Reading a Nanobody Interface on Bacterial Thioredoxin

The target is thioredoxin from bacteria: MTDTQQIITLNQDNFDSTISQGVTLVDFYADWCGPCRMLTPVLEEIVKVMAGKLRVGKVDIDANQKIAGTFSVTSVPTMILFKDGKEVNRLVGLRDLDGLKQFVSTVI
The starting binder is a nanobody, with residues numbered sequentially along the chain: QVQLVESGGGLVQPGGSLRLSCAASGITISDSVMGWYRQAPGKQRELVARSSSDDITYYADSVKGRFTISRDNDKSTVYLQMNSLKPEDTAVYYCNIWENYLGYGFLRFSWGQGTQVTVSS

Here is the predicted structure of the unmutated complex.
């Protein structure tokens, strides 16, 4: 669970515990969102490249309306960077690997 | 600036029908995803129906066979035809739209103010 090299599916049951320690990148998405699907392989790559430094999770905003509302997510994809349970930055829209590396480097 | 105006809510008896309308301004809806959500007292807002730009539709299990989403792109309006209404359908119904910003790699969504539907038992 915690040192997985895969994107973690997040919901009400595991969201808080997943973001509580260390640095976690959370992708807010919807199943029918084209740019969200294009982002998935980039997230899979950054999970591998940043193994041990970064945890990556994803939240389906239709299934998790309360979580999306708590963070005022109104666009997909939205990526929120958490450090020790607190939001420290966010990014809206599809990015390539270099762009995402630059984004997470602000914290790790 | 996108604005969404819902109408058509009201009080109906069980078994009755209502047709909700959502007029959108500030956007071309032909390539947008539009949907209806509802929020009953004490519950989370839930997806009821969704229509994509290519007429692919989704319905929550609780409304399948009773509700029909449709759109009129020329009028920038999405509709929800609600038949065989039940007391558990009582809620505020919200329209939403997902704007395509594909050149920037995202979709943005906007909500209407909501329209009350009350099905008296």
């Amino acid at each position: 669970m915690t040192d997985t090299q895969q994107i973690i599916t997040l919901n009400q049951d595991n969201f808080d515990s997943t973001i509580s320690q260390g640095v976690t990148l959370v992708d807010f998405y919807a199943d029918w969102c084209g740019p969200c699907r294009m982002l998935t392989p980039v997230l899979e790559e950054i999970v591998k490249v940043m193994a041990g430094k970064l945890r990556v999770g994803k939240v389906d905003i239709d299934a998790n309306q309360k979580i999306a509302g708590t963070f005022s997510v109104t666009s997909v994809p939205t990526m929120i960077l958490f450090k020790d349970g607190k939001e420290v930055n966010r990014l809206v829209g599809l990015r390539d690997l270099d762009g995402l590396k630059q984004f997470v480097s602000t914290v790790i | 600036q996108v604005q969404l105006v819902e109408s058509g809510g009201g009080l109906v008896q069980p078994g009755g029908s209502l047709r909700l309308s959502c007029a959108a301004s500030g956007i071309t809806i032909s390539d947008s995803v539009m949907g209806w959500y509802r929020q009953a007292p004490g519950k989370q807002r839930e997806l009821v129906a969704r229509s994509s730009s290519d007429d692919i539709t989704y319905y929550a299990d609780s409304v399948k066979g009773r509700f029909t989403i449709s759109r009129d792109n020329d009028k920038s309006t999405v509709y929800l035809q609600m038949n065989s209404l039940k007391p558990e359908d009582t809620a505020v119904y919200y329209c939403n739209i997902w704007e395509n910003y594909l050149g920037y790699g995202f979709l943005r969504f906007s909500w209407g103010q909501g329209t009350q539907v009350t099905v008296s038992s």
Every structure and every change in binding described here comes from a computer model's prediction, not from a lab measurement.

1. Q: May I ask you to tell me whether the R50K/G105S/F109L variant is predicted to bind thioredoxin less or more avidly than the starting design?
A: About equally avidly, by prediction, so the starting design remains the incumbent. In CDR2, R50 lies against the target's W32 and forms a salt bridge with its D62. K50 gives up W32 but keeps the salt bridge, probably because lysine is also positively charged. In CDR3, S105 keeps G105's backbone H-bond with the target's L94. L109 keeps F109's backbone H-bond with T74, but not its packing on I61 and V73.

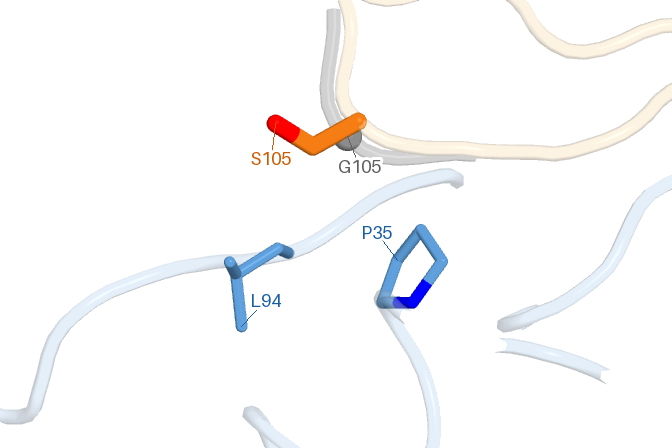
Close-up of G105S near the target's P35 and L94, with the old side chain in gray, the new one in orange and the target's residues in blue. Throughout, dashed lines are the polar contacts of just the one model drawn; the text follows the consensus of the predictions, so the two can differ.

2. Q: Tell me whether the R50L/F109M variant gains or loses predicted affinity for the target.
A: It loses affinity, and the predicted drop is large; the incumbent stays. The model settles on no trustworthy pose, so only the contacts at stake can be named: R50's salt bridge with the target's D62 and packing on W32, and F109's packing on I61, V73 and T74. Leucine has no charge to offer D62, which may be part of the trouble, though F109M could share the blame.

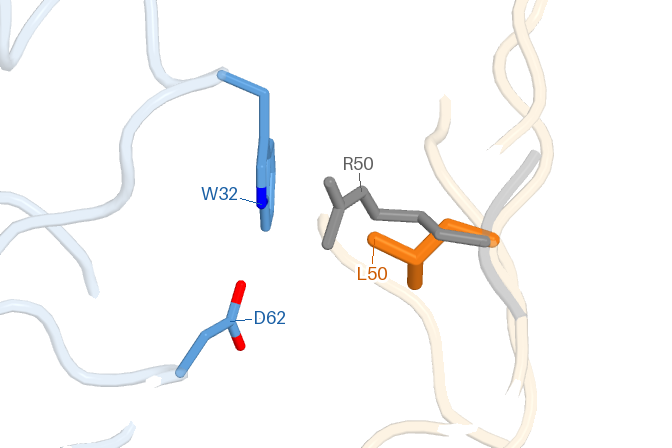
Close-up of R50L, laid onto the earlier design's pose, beside the target's W32 and D62.

3. Q: R50A/Y104F/F106W: keep or toss, on predicted binding?
A: Toss; binding is predicted to be far worse, and the incumbent stands. Again the variant's own contacts can't be read. Alanine removes the charge that R50 directs at the target's D62, a plausible cause. The two CDR3 mutations are gentler swaps between aromatics: Y104 only grazes the target's G93 and L94, while F106 rests on V92 and G93. Their share of the loss can't be separated out.

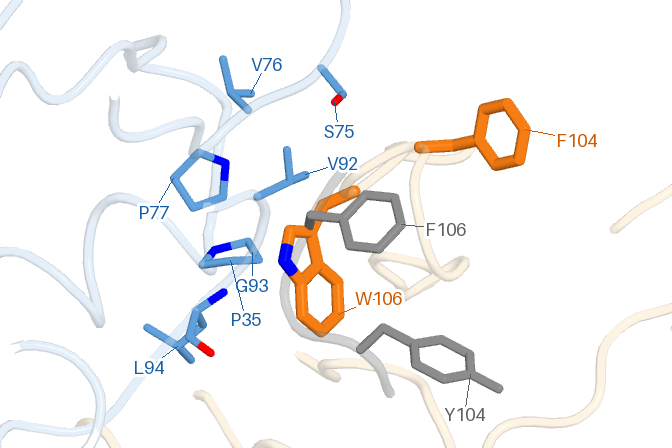
Close-up of Y104F and F106W near the target's P35, S75, V76, P77, V92, G93 and L94.

4. Q: Is it true, as my colleague thinks, that the Y104S/G105S variant is predicted to bind the target more poorly than the incumbent? I would value your opinion.
A: Yes, your colleague's view matches the prediction, and the loss is large. The incumbent is unchanged. These CDR3 neighbors sit by the target's L94, where G105 makes a backbone H-bond and Y104 makes only slight contact. G105S was tolerated in step 1, so suspicion leans toward losing the tyrosine's bulk, or toward the pairing. With no dependable pose, that stays a guess.

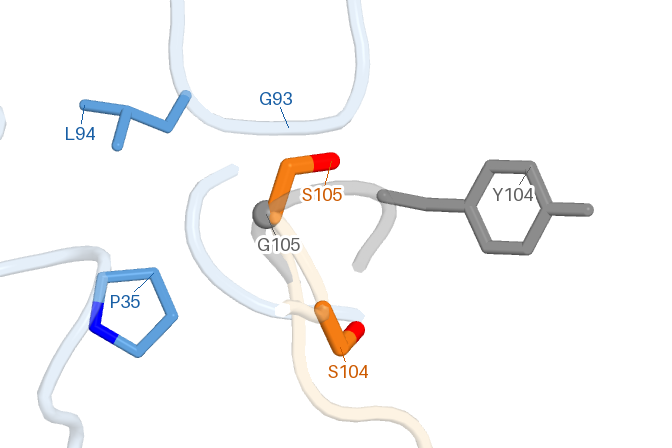
Close-up of Y104S and G105S near the target's P35, G93 and L94.

5. Q: Could G105S/F106W boost the predicted avidity of the binder for the target?
A: No, predicted binding stays about level, so the incumbent is kept. The CDR3 contacts are reshuffled. F106 rests on the target's V92 and G93, whereas W106 packs on W32 and C33 and makes the backbone H-bond with V76 that L107 gives up. S105 loses the backbone H-bond with L94 and touches its surroundings only lightly. One large aromatic replaces another, so gains and losses may roughly cancel.

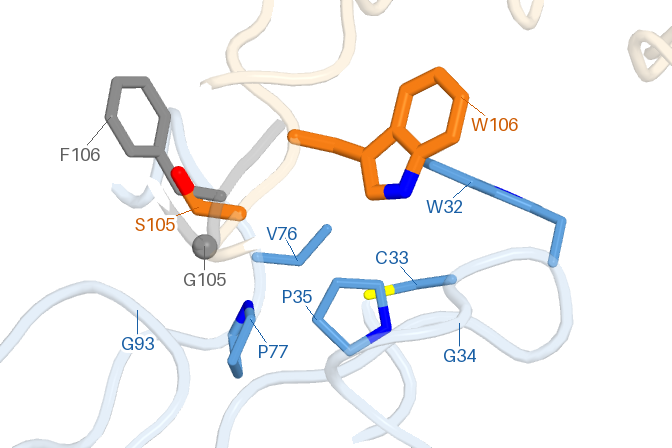
Close-up of G105S and F106W, with the old binder laid onto the new pose, near the target's W32, C33, G34, P35, V76, P77 and G93.

6. Q: I'm worried R50M/L102F/G105L might wreck predicted binding. Should I be?
A: Yes, binding is predicted to worsen greatly, and the incumbent holds its place. Methionine, like leucine and alanine before it, cannot replace R50's charge opposite the target's D62, which probably hurts. In CDR3, L102 packs on the target's P35 and G105 makes its backbone H-bond with L94. Either bulkier replacement might also contribute, but the model gives no reliable pose to show it.

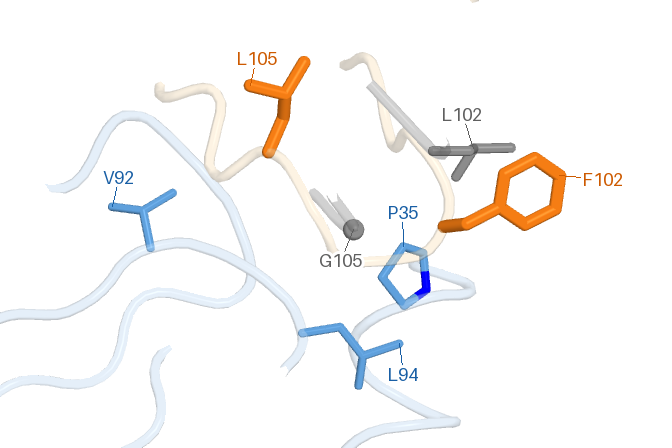
Close-up of L102F and G105L, laid onto the earlier design's pose, near the target's P35, V92 and L94.

7. Q: May I ask you to tell me whether the V33I/G105M/F106V variant is predicted to bind the target less or more avidly than the incumbent?
A: Less avidly, by prediction, so the incumbent remains. V33, in CDR1, packs on the target's W32, and isoleucine is only slightly larger. The CDR3 changes are bigger: methionine adds bulk where G105 makes its backbone H-bond with L94, and valine shrinks the aromatic F106 that covers V92 and G93. Those size changes may explain the loss, but the contacts that result are too uncertain to assign it.

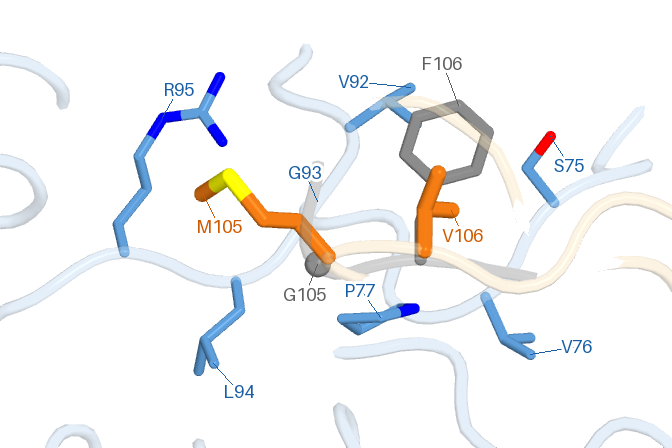
Close-up of G105M and F106V near the target's S75, V76, P77, V92, G93, L94 and R95.

8. Q: Tell me whether the S52I/R108L variant gains or loses predicted affinity for the target.
A: It gains affinity, by prediction, and becomes the new incumbent. In CDR2, S52 has no steady contact, while I52 packs on the target's W32. In CDR3, R108 only skims T74 and S75; L108 packs on T74 and makes a backbone H-bond with it. The pose shifts too: W98 adds T74 and S75, F106 moves from V92 and G93 to W32 and C33, and Y104 takes over the backbone H-bond with L94. Greasier side chains probably suit these spots, though the two mutations aren't separated.

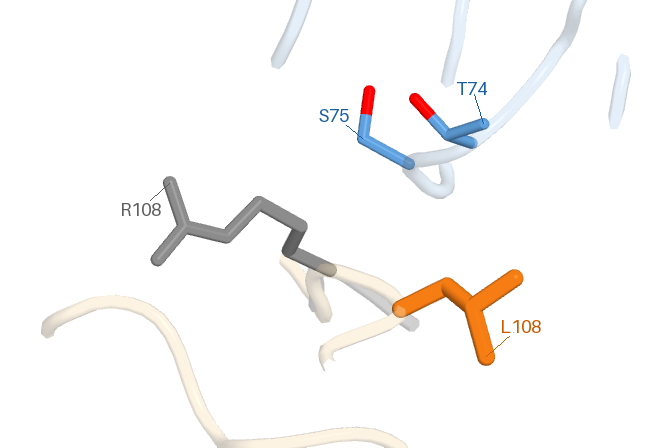
Close-up of R108L beside the target's T74 and S75.

9. Q: R50Y/Y104V: keep or toss, on predicted binding?
A: Toss; binding is predicted to fall far below the incumbent, which stays. R50 still forms its salt bridge with the target's D62 and packs on W32. Tyrosine could offer an aromatic ring but no positive charge, a likely weakness. Y104 now makes a backbone H-bond with L94, and whether V104 would keep it is unknown, since no pose is convincing.

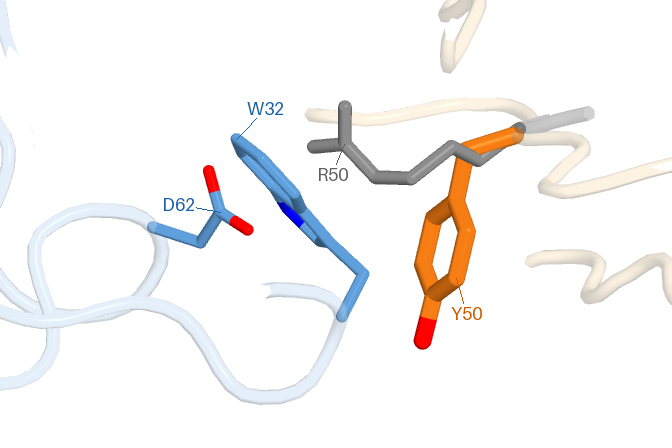
Close-up of R50Y, laid onto the earlier design's pose, beside the target's W32 and D62.

10. Q: Is it true, as my colleague thinks, that the G105N/F106N/L107Y variant is predicted to bind the target more poorly than the incumbent? I would value your opinion.
A: Yes, the prediction agrees with your colleague, and by a wide margin; the incumbent stays. All three mutations fall in CDR3. In the incumbent, G105 makes only light contact, F106 packs on the target's W32 and C33 with a backbone H-bond to V76, and L107 packs on S75. Asparagine is polar and much smaller than phenylalanine, so F106N may cost the most, but the trio was tested together and its pose is unclear.

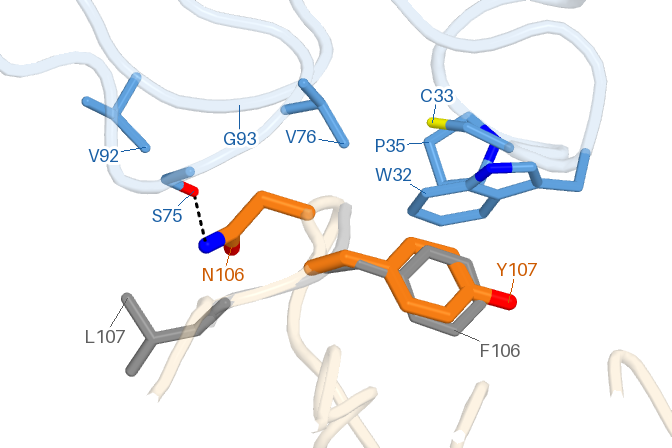
Close-up of F106N and L107Y near the target's W32, C33, P35, S75, V76, V92 and G93.

11. Q: Could R50I/Y104D/F106L boost the predicted avidity of the binder for the target?
A: No, it is predicted to reduce binding severely, and the incumbent is retained. Isoleucine drops the positive charge that R50 pairs with the target's D62, again a reasonable suspect. Y104D puts a negative charge where the backbone bonds to L94, and F106L removes the ring that packs on W32 and C33. The model can't place this variant confidently, so the damage can't be divided among them.

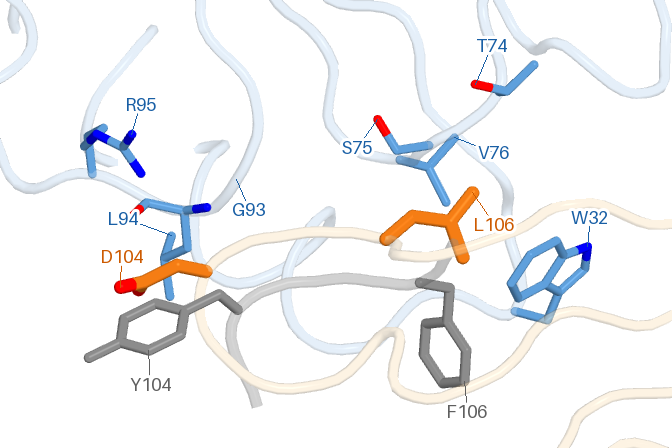
Close-up of Y104D and F106L, laid onto the earlier design's pose, near the target's W32, T74, S75, V76, G93, L94 and R95.

12. Q: I'm worried I52N/Y104T/L107I might wreck predicted binding. Should I be?
A: No, it seems to leave predicted binding about where it was, and the incumbent carries on. N52 only brushes the target's W32, where I52 packs, and I107 has lighter contact with S75 than L107 does. T104 keeps the backbone H-bond with L94, which need not depend on the tyrosine side chain. The weaker contacts at 52 and 107 ought to cost something; the contacts don't show what makes up for it.

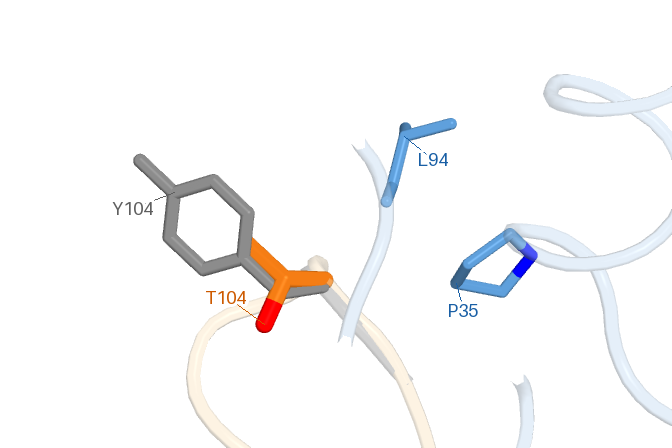
Close-up of Y104T near the target's P35 and L94.

13. Q: May I ask you to tell me whether the Y104I/G105S/F106K variant is predicted to bind the target less or more avidly than the incumbent?
A: About equally avidly, by prediction, so the incumbent stays. K106 loses F106's packing on the target's W32 and C33 and its backbone H-bond with V76. S105 now packs on W32 and makes the V76 bond instead, while I104 packs on S75, V92 and G93. L108 lets go of T74 as L107 gains a backbone H-bond with it. Neighboring residues seem to fill in for one another here.

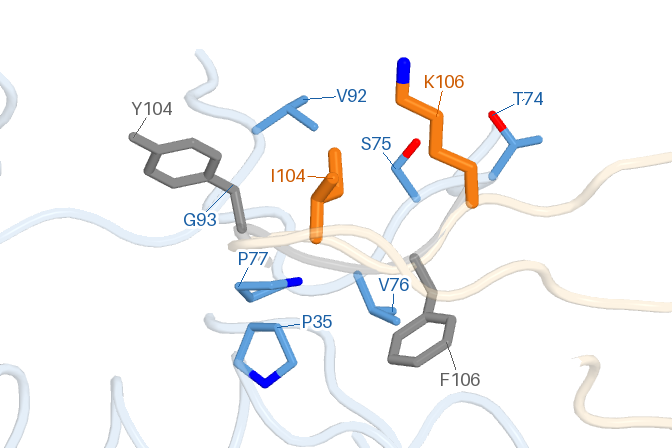
Close-up of Y104I and F106K near the target's P35, T74, S75, V76, P77, V92 and G93.

14. Q: Tell me whether the G103E/L107F/F109E variant gains or loses predicted affinity for the target.
A: It gains affinity, with a large predicted improvement, and becomes the new incumbent. In CDR3, L107 packs only on the target's S75, whereas F107 packs on W32, C33 and P35 and makes a backbone H-bond with V76. F109 had no steady contact; E109 packs on T74 and makes a backbone H-bond with it. E103 touches nothing steadily. F106 returns to V92 and G93, and G105 to its backbone H-bond with L94. The larger aromatic at 107 is a likely contributor, but the three mutations came together.

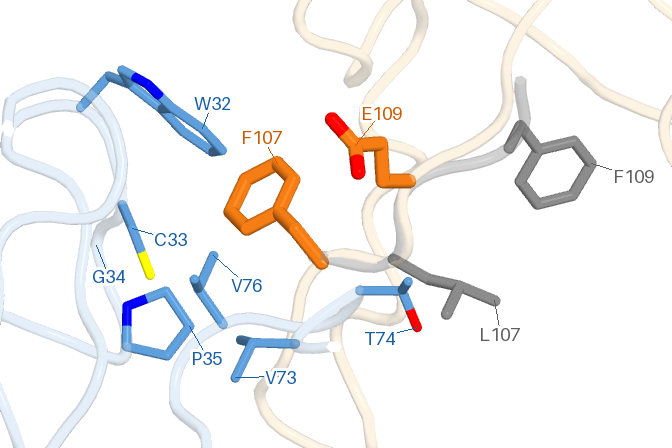
Close-up of L107F and F109E near the target's W32, C33, G34, P35, V73, T74 and V76.

15. Q: R50F/G105E/F107S: keep or toss, on predicted binding?
A: Toss; binding is predicted to be far worse, and the incumbent remains. Serine is too small and polar to replace the F107 ring on the target's W32, C33 and P35, and R50F removes the charge facing D62. Both probably matter. G105E also burdens the position that bonds through its backbone to L94, and no credible pose sorts out the three.

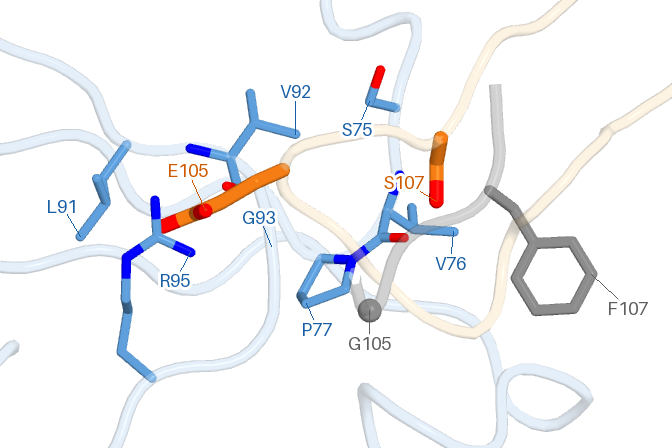
Close-up of G105E and F107S, laid onto the earlier design's pose, near the target's S75, V76, P77, L91, V92, G93 and R95.

16. Q: Is it true, as my colleague thinks, that the W98L/G105W/E109H variant is predicted to bind the target more poorly than the incumbent? I would value your opinion.
A: Yes, the model sides with your colleague, and the gap is large. The incumbent stays. In CDR3, W98 packs on the target's W32, I61, T74, S75 and V76, a broad set that the smaller leucine would struggle to cover. G105W places a very large side chain at the backbone H-bond with L94, and E109H alters the residue on T74. Any of them could be responsible, as the pose is unresolved.

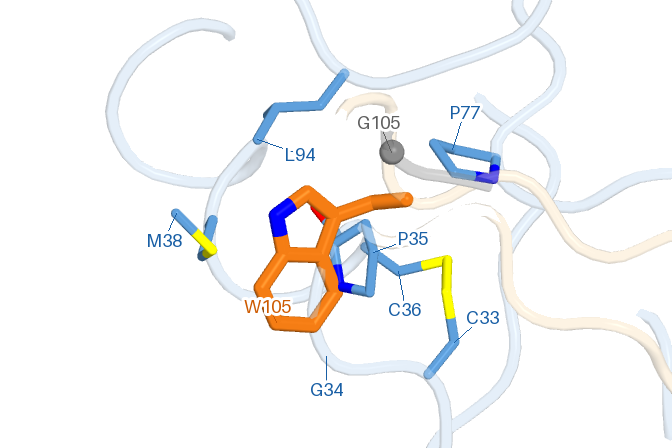
Close-up of G105W, laid onto the earlier design's pose, near the target's C33, G34, P35, C36, M38, P77 and L94.

17. Q: Could R50E/F107S/L108Y boost the predicted avidity of the binder for the target?
A: No, it is predicted to weaken binding drastically, so the incumbent is kept. R50E reverses the charge opposite the target's D62, setting negative against negative, which likely repels. F107S again gives up the ring on W32, C33 and P35. L108 makes only light contact with T74 and S75, so L108Y is harder to judge, and the model offers no firm pose.

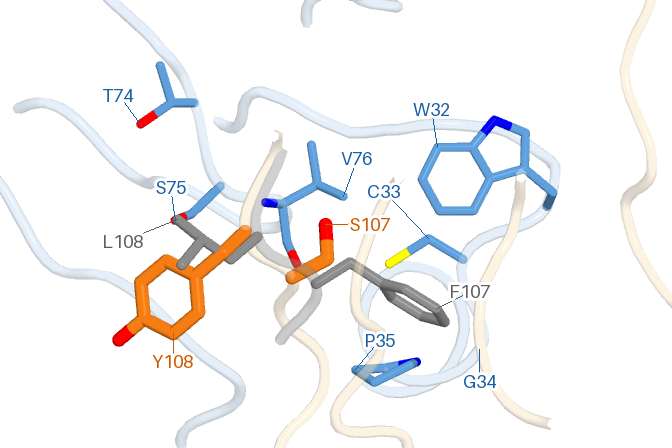
Close-up of F107S and L108Y, laid onto the earlier design's pose, near the target's W32, C33, G34, P35, T74, S75 and V76.

The overall best is the step 14 design, which carries S52I, G103E, L107F, R108L and F109E and is predicted to bind far better than the starting nanobody: QVQLVESGGGLVQPGGSLRLSCAASGITISDSVMGWYRQAPGKQRELVARSISDDITYYADSVKGRFTISRDNDKSTVYLQMNSLKPEDTAVYYCNIWENYLEYGFFLESWGQGTQVTVSS

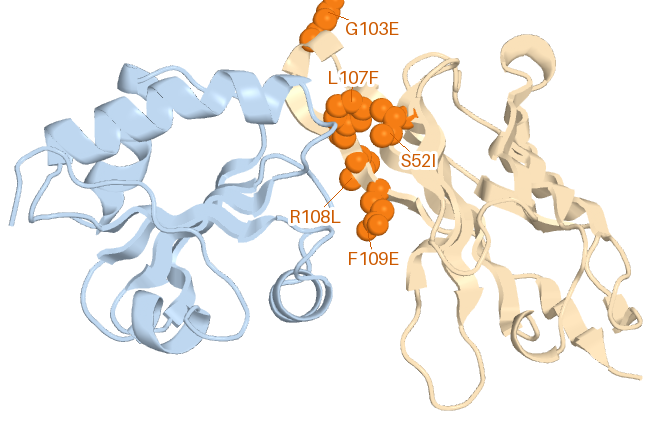
The whole final complex, with the target in pale blue, the binder in pale orange and the side chains that differ from the start as orange spheres.

What this target wants from a binder

The predictions favor a positive charge at binder position 50, facing the target's D62. Lysine was tolerated there, while every uncharged or negative replacement came with a large predicted loss, though always alongside other mutations. They also favor broad aromatic side chains over the target's W32, C33 and P35, part of thioredoxin's well-known active-site motif. W98 and F107 do that work in the final design. W98L and both F107S variants fared far worse, again in combinations.

Position 105 is best kept small: serine was level in three of its four trials, and every larger residue went with a loss. Position 106 is less clear. Phenylalanine serves well, and tryptophan or lysine can be tolerated when neighbors adjust, but valine, leucine and asparagine all appeared in weaker variants. At 104, threonine and isoleucine held level in the later pose, so the tyrosine isn't strictly needed; aspartate is a poor bet.

Around the edge, V33 and I52 add greasy contact with W32, although I52N cost nothing visible in its combination. Leucine at 108 and glutamate at 109 belong to the improved designs, but their separate contributions are untested. Above all, the predictions advise against giving up the charge at 50 or the large aromatics at 98 and 107.